# Substitutions in a nanobody designed against the antiterminator LicT

The nanobody covered a largely helical surface of the transcription antiterminator LicT from Dorea, where exposed nonpolar side chains lay among charged ones. The sequence used may represent a single domain of the protein.

Target sequence: MHIVSAELGNGSNVDVNKITKLINAVLQIVRIHFKIEFNEKSISYERFLTHLKFFATRVFDNTIYQDSMQEIYKVLIEENEYAYSGVRKIVEYIEKQYSYKLTIDERLYLLIHIKRILDEQSE

Starting nanobody sequence: EVQLVESGGGLVQPGGSLRLSCAASDYTDNVLVIGWYRQAPGKGREFVAAIVRGIGSIYADSVKGRFTISRDNSKNTVYLQMNSLRAEDTAVYYCAALVDGLALRTYWGQGTQVTVSS

Structure prediction before any mutation:
């Protein structure tokens, strides 16, 4: 992941391998679960990758933000069950592997990005 | 940081209509969700309607068929058209936006009062 290394730069290399490993694990879960290949030139992939970098940083820094979107998330998972199945696999992996409890807002963010990627596959 | 300013609240009779506006200072691709919540006296803040980027509009069951959320892409403005208003719609209505970045954070407006009363 060249983008991960470039964004972290030389100033904080201690966590680069952990961040890269987490991001690659999530990408692999999506690829295998949905049986897709990413279009790495698409805007949706670039935004997903950027979000995953921010997310990985939060996991390793234990940064917690307020949850506010619980009702929206509930509606969306009922209306987007296929994308939600991938979110569940990611949540299970991250919570078990890193002992990090994803907030509702983080789960919603994953759902939005996964939905965008899946919609690109049907075009 | 995103600043949200609501307008359009007021006093209306049951069965009437109002249109709320939410002007966003910055409406970039990083705004993942923008929508409306409301809070009646003595109650918690409750979801009303939202536009979710890449997915579409969603509504609370209590307002489906009566309220319509829309966005004017040219003006960084989101609207809530409220029809067939009822006494239980009385609340302060807040605009809210979930914004991606180094923080994953929700921004809130100051609220606009809607009162449905005969």
């Amino acid at each position: 992941m060249h983008i991960v290394s470039a964004e972290l730069g030389n100033g904080s290399n201690v966590d680069v391998n952990k961040i890269t490993k987490l991001i690659n694990a999530v990408l692999q879960i999506v690829r295998i679960h949905f049986k897709i290949e990413f279009n790495e030139k698409s805007i949706s992939y670039e935004r997903f990758l950027t979000h995953l970098k921010f997310f990985a940083t939060r996991v390793f820094d234990n940064t917690i933000y307020q949850d506010s979107m619980q009702e929206i998330y509930k509606v969306l998972i009922e209306e987007n069950e296929y994308a939600y199945s991938g979110v569940r696999k990611i949540v299970e992996y991250i919570e078990k592997q890193y002992s990090y409890k994803l907030t509702i807002d983080e789960r919603l963010y994953l759902l939005i990005h996964i939905k965008r990627i899946l919609d690109e596959q049907s075009e | 940081e995103v600043q949200l300013v609501e307008s359009g609240g007021g006093l209306v009779q049951p069965g009437g209509s109002l249109r709320l506006s939410c002007a966003a200072s910055d409406y970039t691709d990083n705004v993942l969700v923008i929508g409306w919540y409301r809070q009646a006296p003595g109650k918690g803040r409750e979801f009303v309607a939202a536009i979710v980027r890449g997915i579409g509009s969603i509504y609370a069951d209590s307002v489906k068929g009566r309220f319509t959320i829309s966005r004017d892409n040219s003006k960084n403005t989101v609207y809530l058209q409220m029809n067939s208003l009822r006494a239980e719609d009385t609340a302060v209505y807040y605009c809210a936006a979930l914004v991606d970045g180094l923080a994953l954070r929700t921004y809130w407006g100051q609220g606009t009062q809607v009162t449905v009363s005969s």

Residues are numbered sequentially along each chain, not by an antibody scheme. All structures and effects reported here were computed, and although plausible, none was verified by experiment.

At the outset, the nanobody's CDR1 lay near target Arg47 and Tyr109, its CDR2 covered target Ile72, Val75, Leu76 and Ile112, and its CDR3 reached target Phe54, Tyr65 and Met69. Each round made substitutions in the nanobody and compared the variant with the parent sequence, the best design up to that point.

## 1. Asp29→Glu and Ile58→Val

Binding-wise, the variant with Asp29→Glu and Ile58→Val was predicted to be improved, and it became the parent sequence. In CDR1, the longer Glu29 kept the salt bridge to target Arg47 and also reached Arg116. In CDR2, Val58 still rested on target Val75 and Leu76 but left Ile72. The added charge pairing plausibly helped, although neither substitution was tested alone.

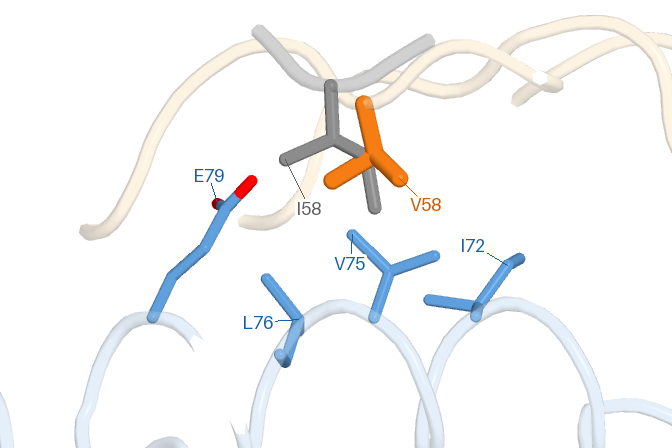
Ile58→Val beside target Ile72, Val75 and Leu76, with the old side chain gray, the new one orange and target residues blue. The close-ups each come from a single predicted structure, whose polar contacts are dashed; the text follows the consensus of the predictions, so the two can differ.

## 2. Gly54→Ala and Ala103→Thr

Once Gly54→Ala and Ala103→Thr were in the sequence, predicted affinity was essentially unchanged, so the parent sequence was kept. Gly54 in CDR2 had only grazed the target, whereas alanine leaned on target Arg116. Thr103 in CDR3 met target Tyr65 as alanine had, and binder Ile55 lost touch with target Ile112.

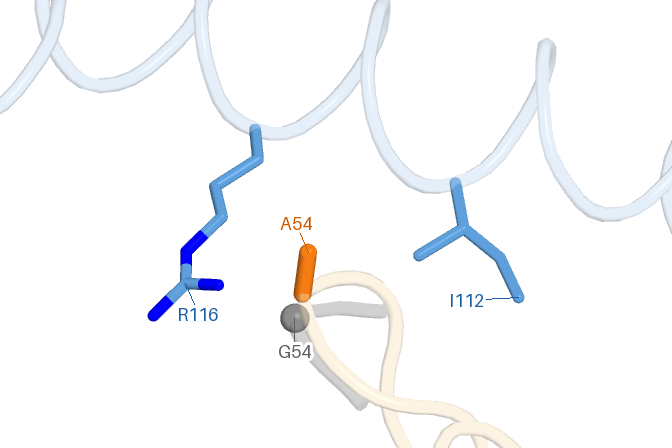
Gly54→Ala with target Ile112 and Arg116.

## 3. Leu32→Val

It seemed from the model that Leu32→Val, placed in the parent sequence, was highly unfavorable to binding. Both side chains contacted target Tyr109 from CDR1, but with valine, CDR3 residues Asp100 and Gly101 lost their polar bonds to target His51 and Arg58, despite new hydrogen bonds elsewhere. The shorter, β-branched side chain may have supported the neighboring loop less well.

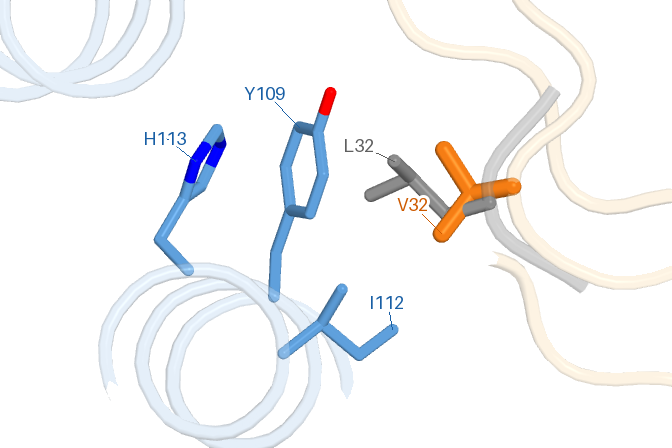
Leu32→Val with target Tyr109, Ile112 and His113.

## 4. Ile55→Val and Gly101→Leu

When the binder took on Ile55→Val and Gly101→Leu, the modelled result was a large loss of binding. Ile55 in CDR2 had lain against target Leu76, Ile112 and Lys115, whereas valine hardly reached the surface. Leu101 lost glycine's backbone hydrogen bond to target Arg58 and found no stable replacement. The whole nanobody shifted, and either substitution could have been responsible.

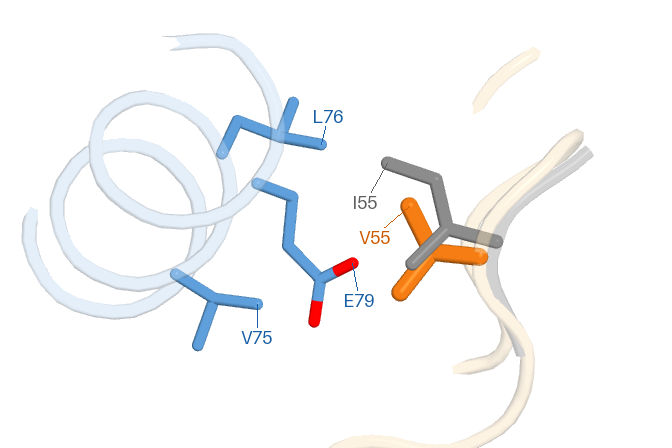
Ile55→Val with target Val75, Leu76 and Glu79, the old binder superposed on the new pose.

## 5. Asp100→Met

In computed binding, the Asp100→Met variant was severely impaired. The aspartate had formed a hydrogen bond with target His51 and a salt bridge with Arg58. Methionine lay against target His51 and Tyr109 without either bond, and binder Gly101 and Leu104 also disengaged from target Arg58. A long nonpolar side chain apparently suited this polar site poorly.

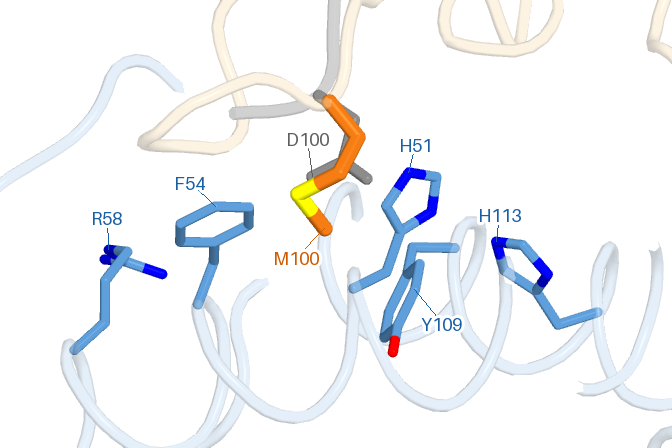
Asp100→Met among target His51, Arg58 and Tyr109.

## 6. Val52→Thr and Gly101→Glu

With Val52→Thr and Gly101→Glu in the sequence, affinity was expected to be much lower. Threonine brought a hydroxyl group into the nonpolar patch beneath CDR2, keeping target Leu76 but losing Ile112. Glu101 gave up the backbone bond to target Arg58 and merely brushed Phe54. Either change could have been costly.

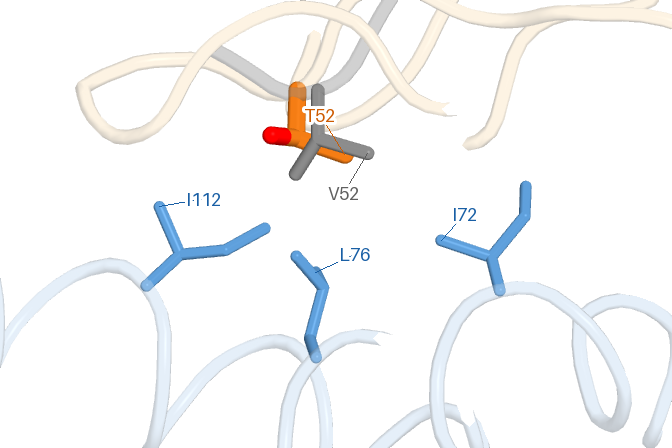
Val52→Thr with target Ile72, Leu76 and Ile112.

## 7. Ala50→Leu and Val52→Leu

Ala50→Leu and Val52→Leu together appeared strongly unfavorable to predicted binding. Both leucines contacted target Ile72, and Leu52 retained Leu76 and Ile112, but binder Ile55 came away from target Leu76. Enlarging both neighbors at once may have crowded this part of CDR2.

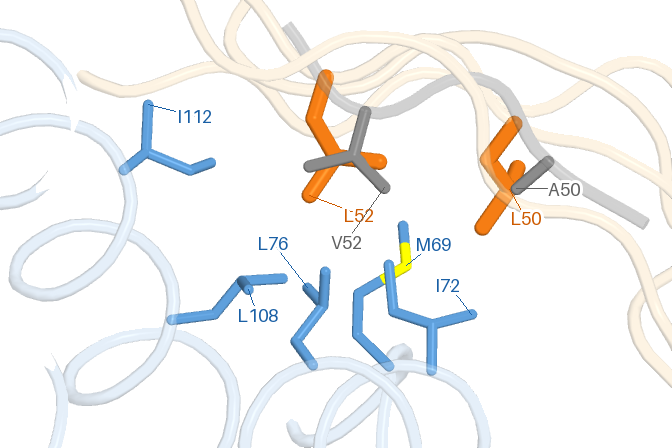
Ala50→Leu and Val52→Leu with target Ile72, Leu76 and Ile112.

## 8. Val33→Glu and Asp100→Trp

Giving the binder Val33→Glu and Asp100→Trp resulted in a steep loss of predicted binding. The model could not place the variant reliably, so its contacts were unknown. A charge had replaced the CDR1 valine that covered target Met69, and a bulky ring had replaced the aspartate bonded to target His51 and Arg58. Both were plausible mismatches.

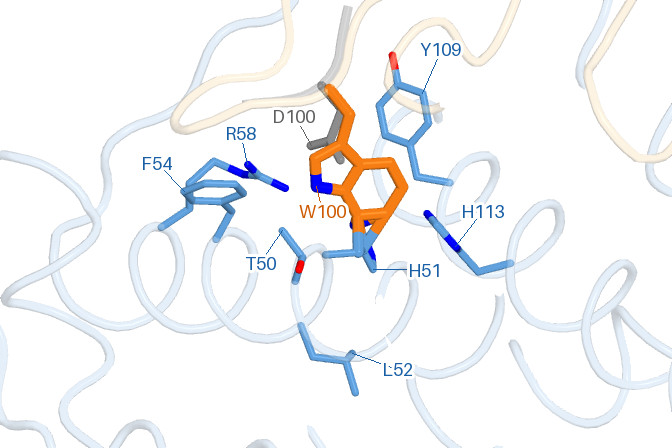
Asp100→Trp with target His51, Phe54, Arg58 and Tyr109.

## 9. Gly101→Asn

Binding-wise, the Gly101→Asn variant was predicted to be greatly impaired. Asparagine only skimmed target Phe54, and the backbone hydrogen bond to Arg58 disappeared, as it had with leucine and glutamate. This isolated substitution suggested that the loop needed glycine's small size or conformational freedom to present its backbone.

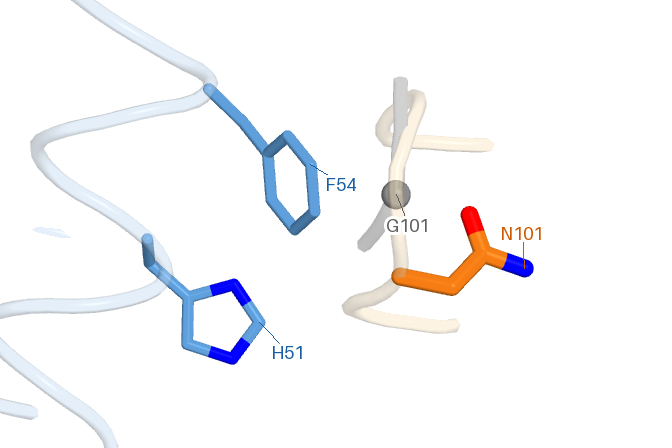
Gly101→Asn with target His51 and Phe54.

## 10. Val58→Ile and Ala103→Val

Once Val58→Ile and Ala103→Val were introduced, modelled affinity stayed about the same, and the parent sequence was retained. Ile58 regained target Ile72, binder Ile55 lost target Ile112, and Val103 remained on target Tyr65. The near tie hinted that Glu29 had mattered more than Val58 in round 1.

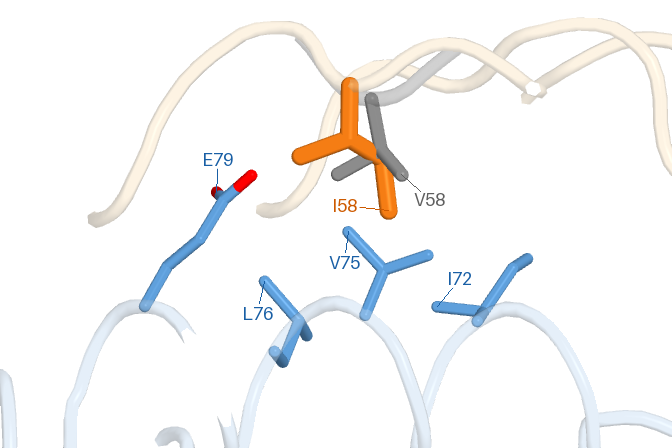
Val58→Ile with target Ile72, Val75 and Leu76.

## 11. Val58→Tyr

It seemed that Val58→Tyr was unfavorable to binding in the model. Tyrosine kept target Val75 and Leu76 and extended to Glu79, but binder Ile55 lost its hold on target Leu76. The ring perhaps intruded on its neighbor at a site better suited to a compact aliphatic side chain.

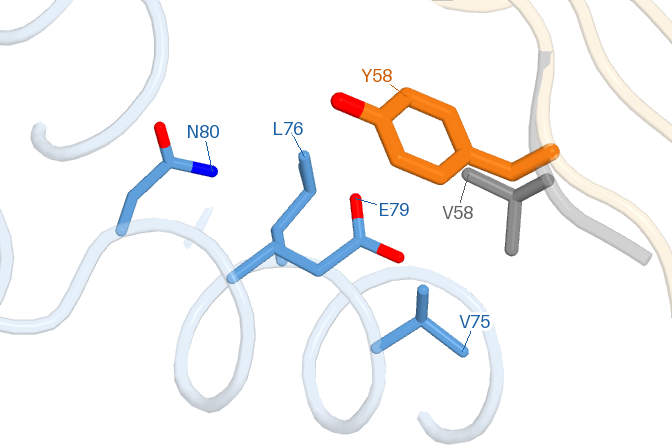
Val58→Tyr with target Val75, Leu76 and Glu79.

## 12. Leu32→Ile and Leu104→Ile

When the binder acquired Leu32→Ile and Leu104→Ile, the computed result was a major loss of binding. Ile32 added target Ile112 to its contact with Tyr109, and Ile104 in CDR3 kept target Arg58, Asp105, Glu106 and Tyr109. These contacts did not explain the decline, although β-branching at position 32 had also fared badly in round 3.

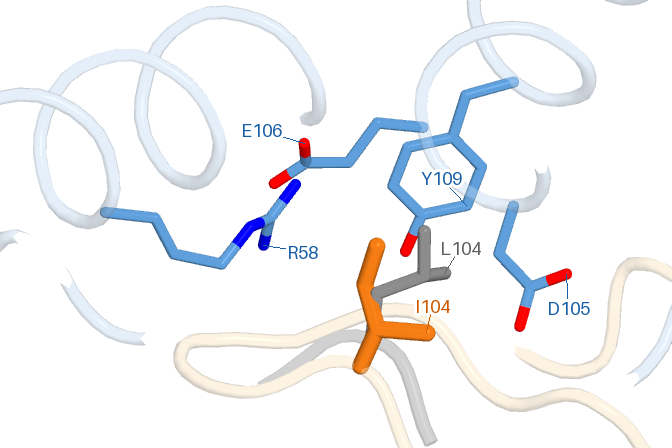
Leu104→Ile with target Arg58, Asp105, Glu106 and Tyr109.

## 13. Glu29→Gly and Leu102→Pro

The variant carrying Glu29→Gly and Leu102→Pro was impaired in predicted binding. Glycine abandoned the salt bridges to target Arg47 and Arg116, whereas proline in CDR3 preserved leucine's contact with target Phe54. The missing acid was the likelier cause, though it was not tested separately.

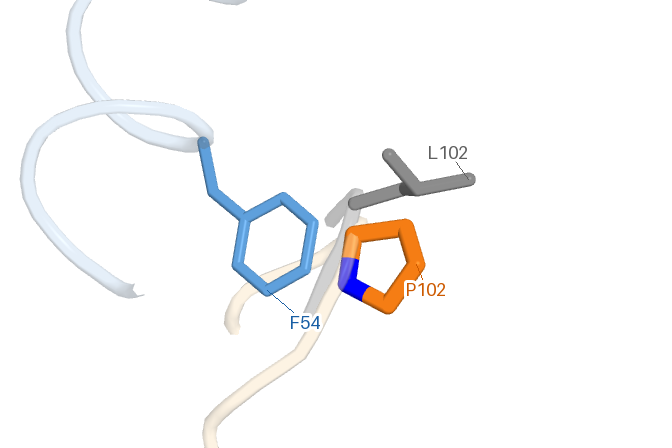
Leu102→Pro beside target Phe54.

## 14. Leu104→Arg

Once Leu104→Arg was in the sequence, predicted affinity was far lower. Leucine had nestled among target Arg58, Asp105, Glu106 and Tyr109. Despite the nearby acids, arginine made no lasting contact, and binder Asp100 lost its salt bridge to target Arg58. The site evidently preferred nonpolar packing to a long, positively charged side chain.

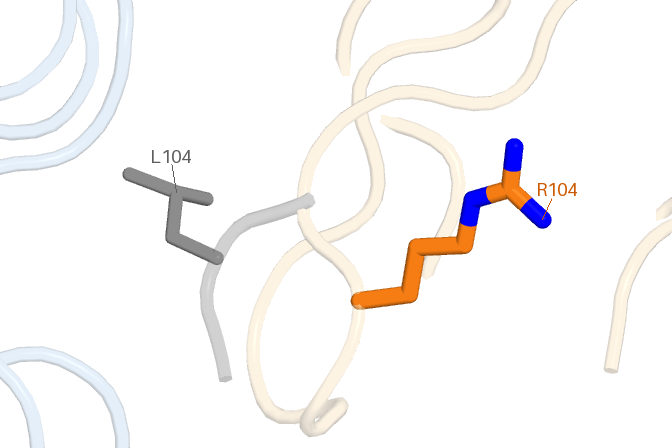
Leu104→Arg, with the old binder superposed on the new pose and no target residue near enough to draw.

## 15. Val52→Phe and Leu102→Arg

Val52→Phe and Leu102→Arg, placed together in the parent sequence, seemed inconsequential for modelled binding and were not carried forward. Phe52 added target Ile72 to Leu76 and Ile112, while Arg102 kept only a glancing contact with target Phe54. Gains and losses may have cancelled, but position 52 could apparently accommodate a larger nonpolar residue.

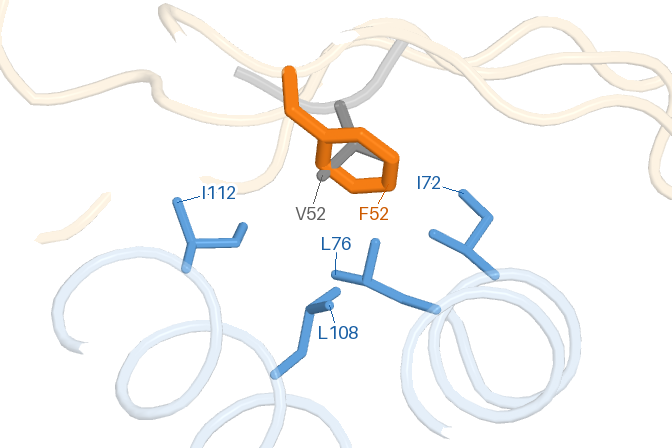
Val52→Phe with target Ile72, Leu76 and Ile112.

## 16. Ile55→Phe

When the binder took on Ile55→Phe, the predicted result was an improvement in binding, and the variant became the parent sequence. The ring kept target Leu76, Ile112 and Lys115 and extended to Asn80 and Leu111, probably filling this largely nonpolar site more completely. Binder Asp100 exchanged its salt bridge to target Arg58 for a hydrogen bond to His113, so that bridge appeared dispensable.

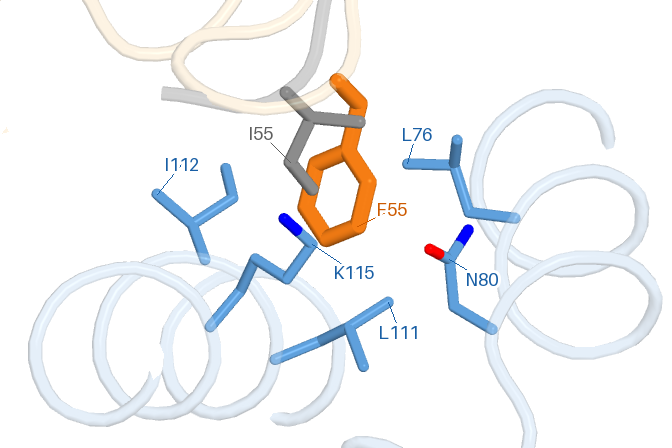
Ile55→Phe among target Leu76, Asn80, Leu111, Ile112 and Lys115.

## 17. Asp100→Gly and Leu102→Pro

Binding-wise, the variant with Asp100→Gly and Leu102→Pro was computed to be improved, and both substitutions were kept. Gly100 surrendered the hydrogen bonds to target His51, Tyr109 and His113. Pro102 stayed on target Phe54 and gained a backbone hydrogen bond to Arg58. Flexible glycine and rigid proline may together have shaped a better-fitting turn, but their contributions were not separated.

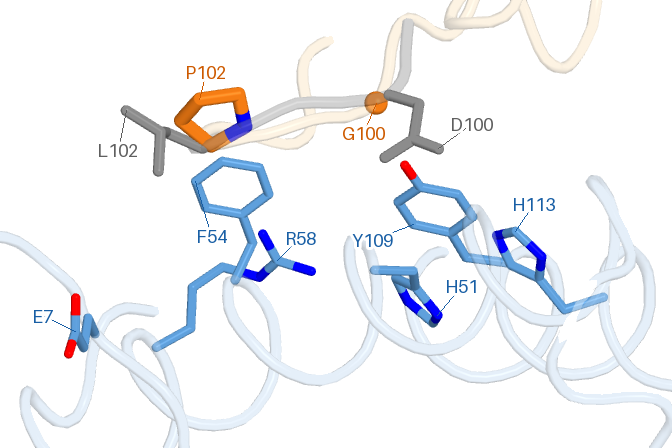
Asp100→Gly and Leu102→Pro with target His51, Phe54, Arg58 and Tyr109.

## What the predictions favored at this surface

The best design came from round 17 and carried Asp29→Glu, Ile55→Phe, Ile58→Val, Asp100→Gly and Leu102→Pro. It was predicted to bind far better than the starting nanobody, with a confidently modelled interface.

Final nanobody sequence: EVQLVESGGGLVQPGGSLRLSCAASDYTENVLVIGWYRQAPGKGREFVAAIVRGFGSVYADSVKGRFTISRDNSKNTVYLQMNSLRAEDTAVYYCAALVGGPALRTYWGQGTQVTVSS

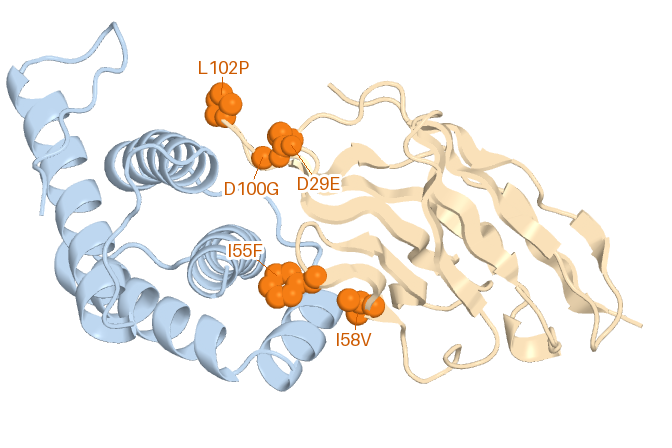
The final complex, with the target pale blue, the binder pale orange and side chains that differ from the start shown as orange spheres.

The predictions favored nonpolar coverage of target Ile72, Val75, Leu76, Leu111 and Ile112, with phenylalanine at binder position 55, a hydrophobic residue at 52 and valine or isoleucine at 58. Around this patch, the favored designs paired binder Glu29 with target Arg47 and Arg116, placed binder Leu32 and Leu104 against target Tyr109, and covered target Met69 with binder Val33. Framework residues Tyr37 and Phe47, never varied, engaged target Ser68 and Ile72, respectively.

Near target Phe54 and Arg58, the model favored backbone hydrogen bonds from a compact CDR3 turn of Gly100, Gly101 and Pro102, while binder position 103 tolerated several small side chains. It disfavored replacing binder Gly101, or introducing methionine at 100, valine at 32, tyrosine at 58 or arginine at 104. Removing the acid at 29, adding charge at 33 and enlarging 50 and 52 together also looked best avoided, although each was tested only in a double substitution.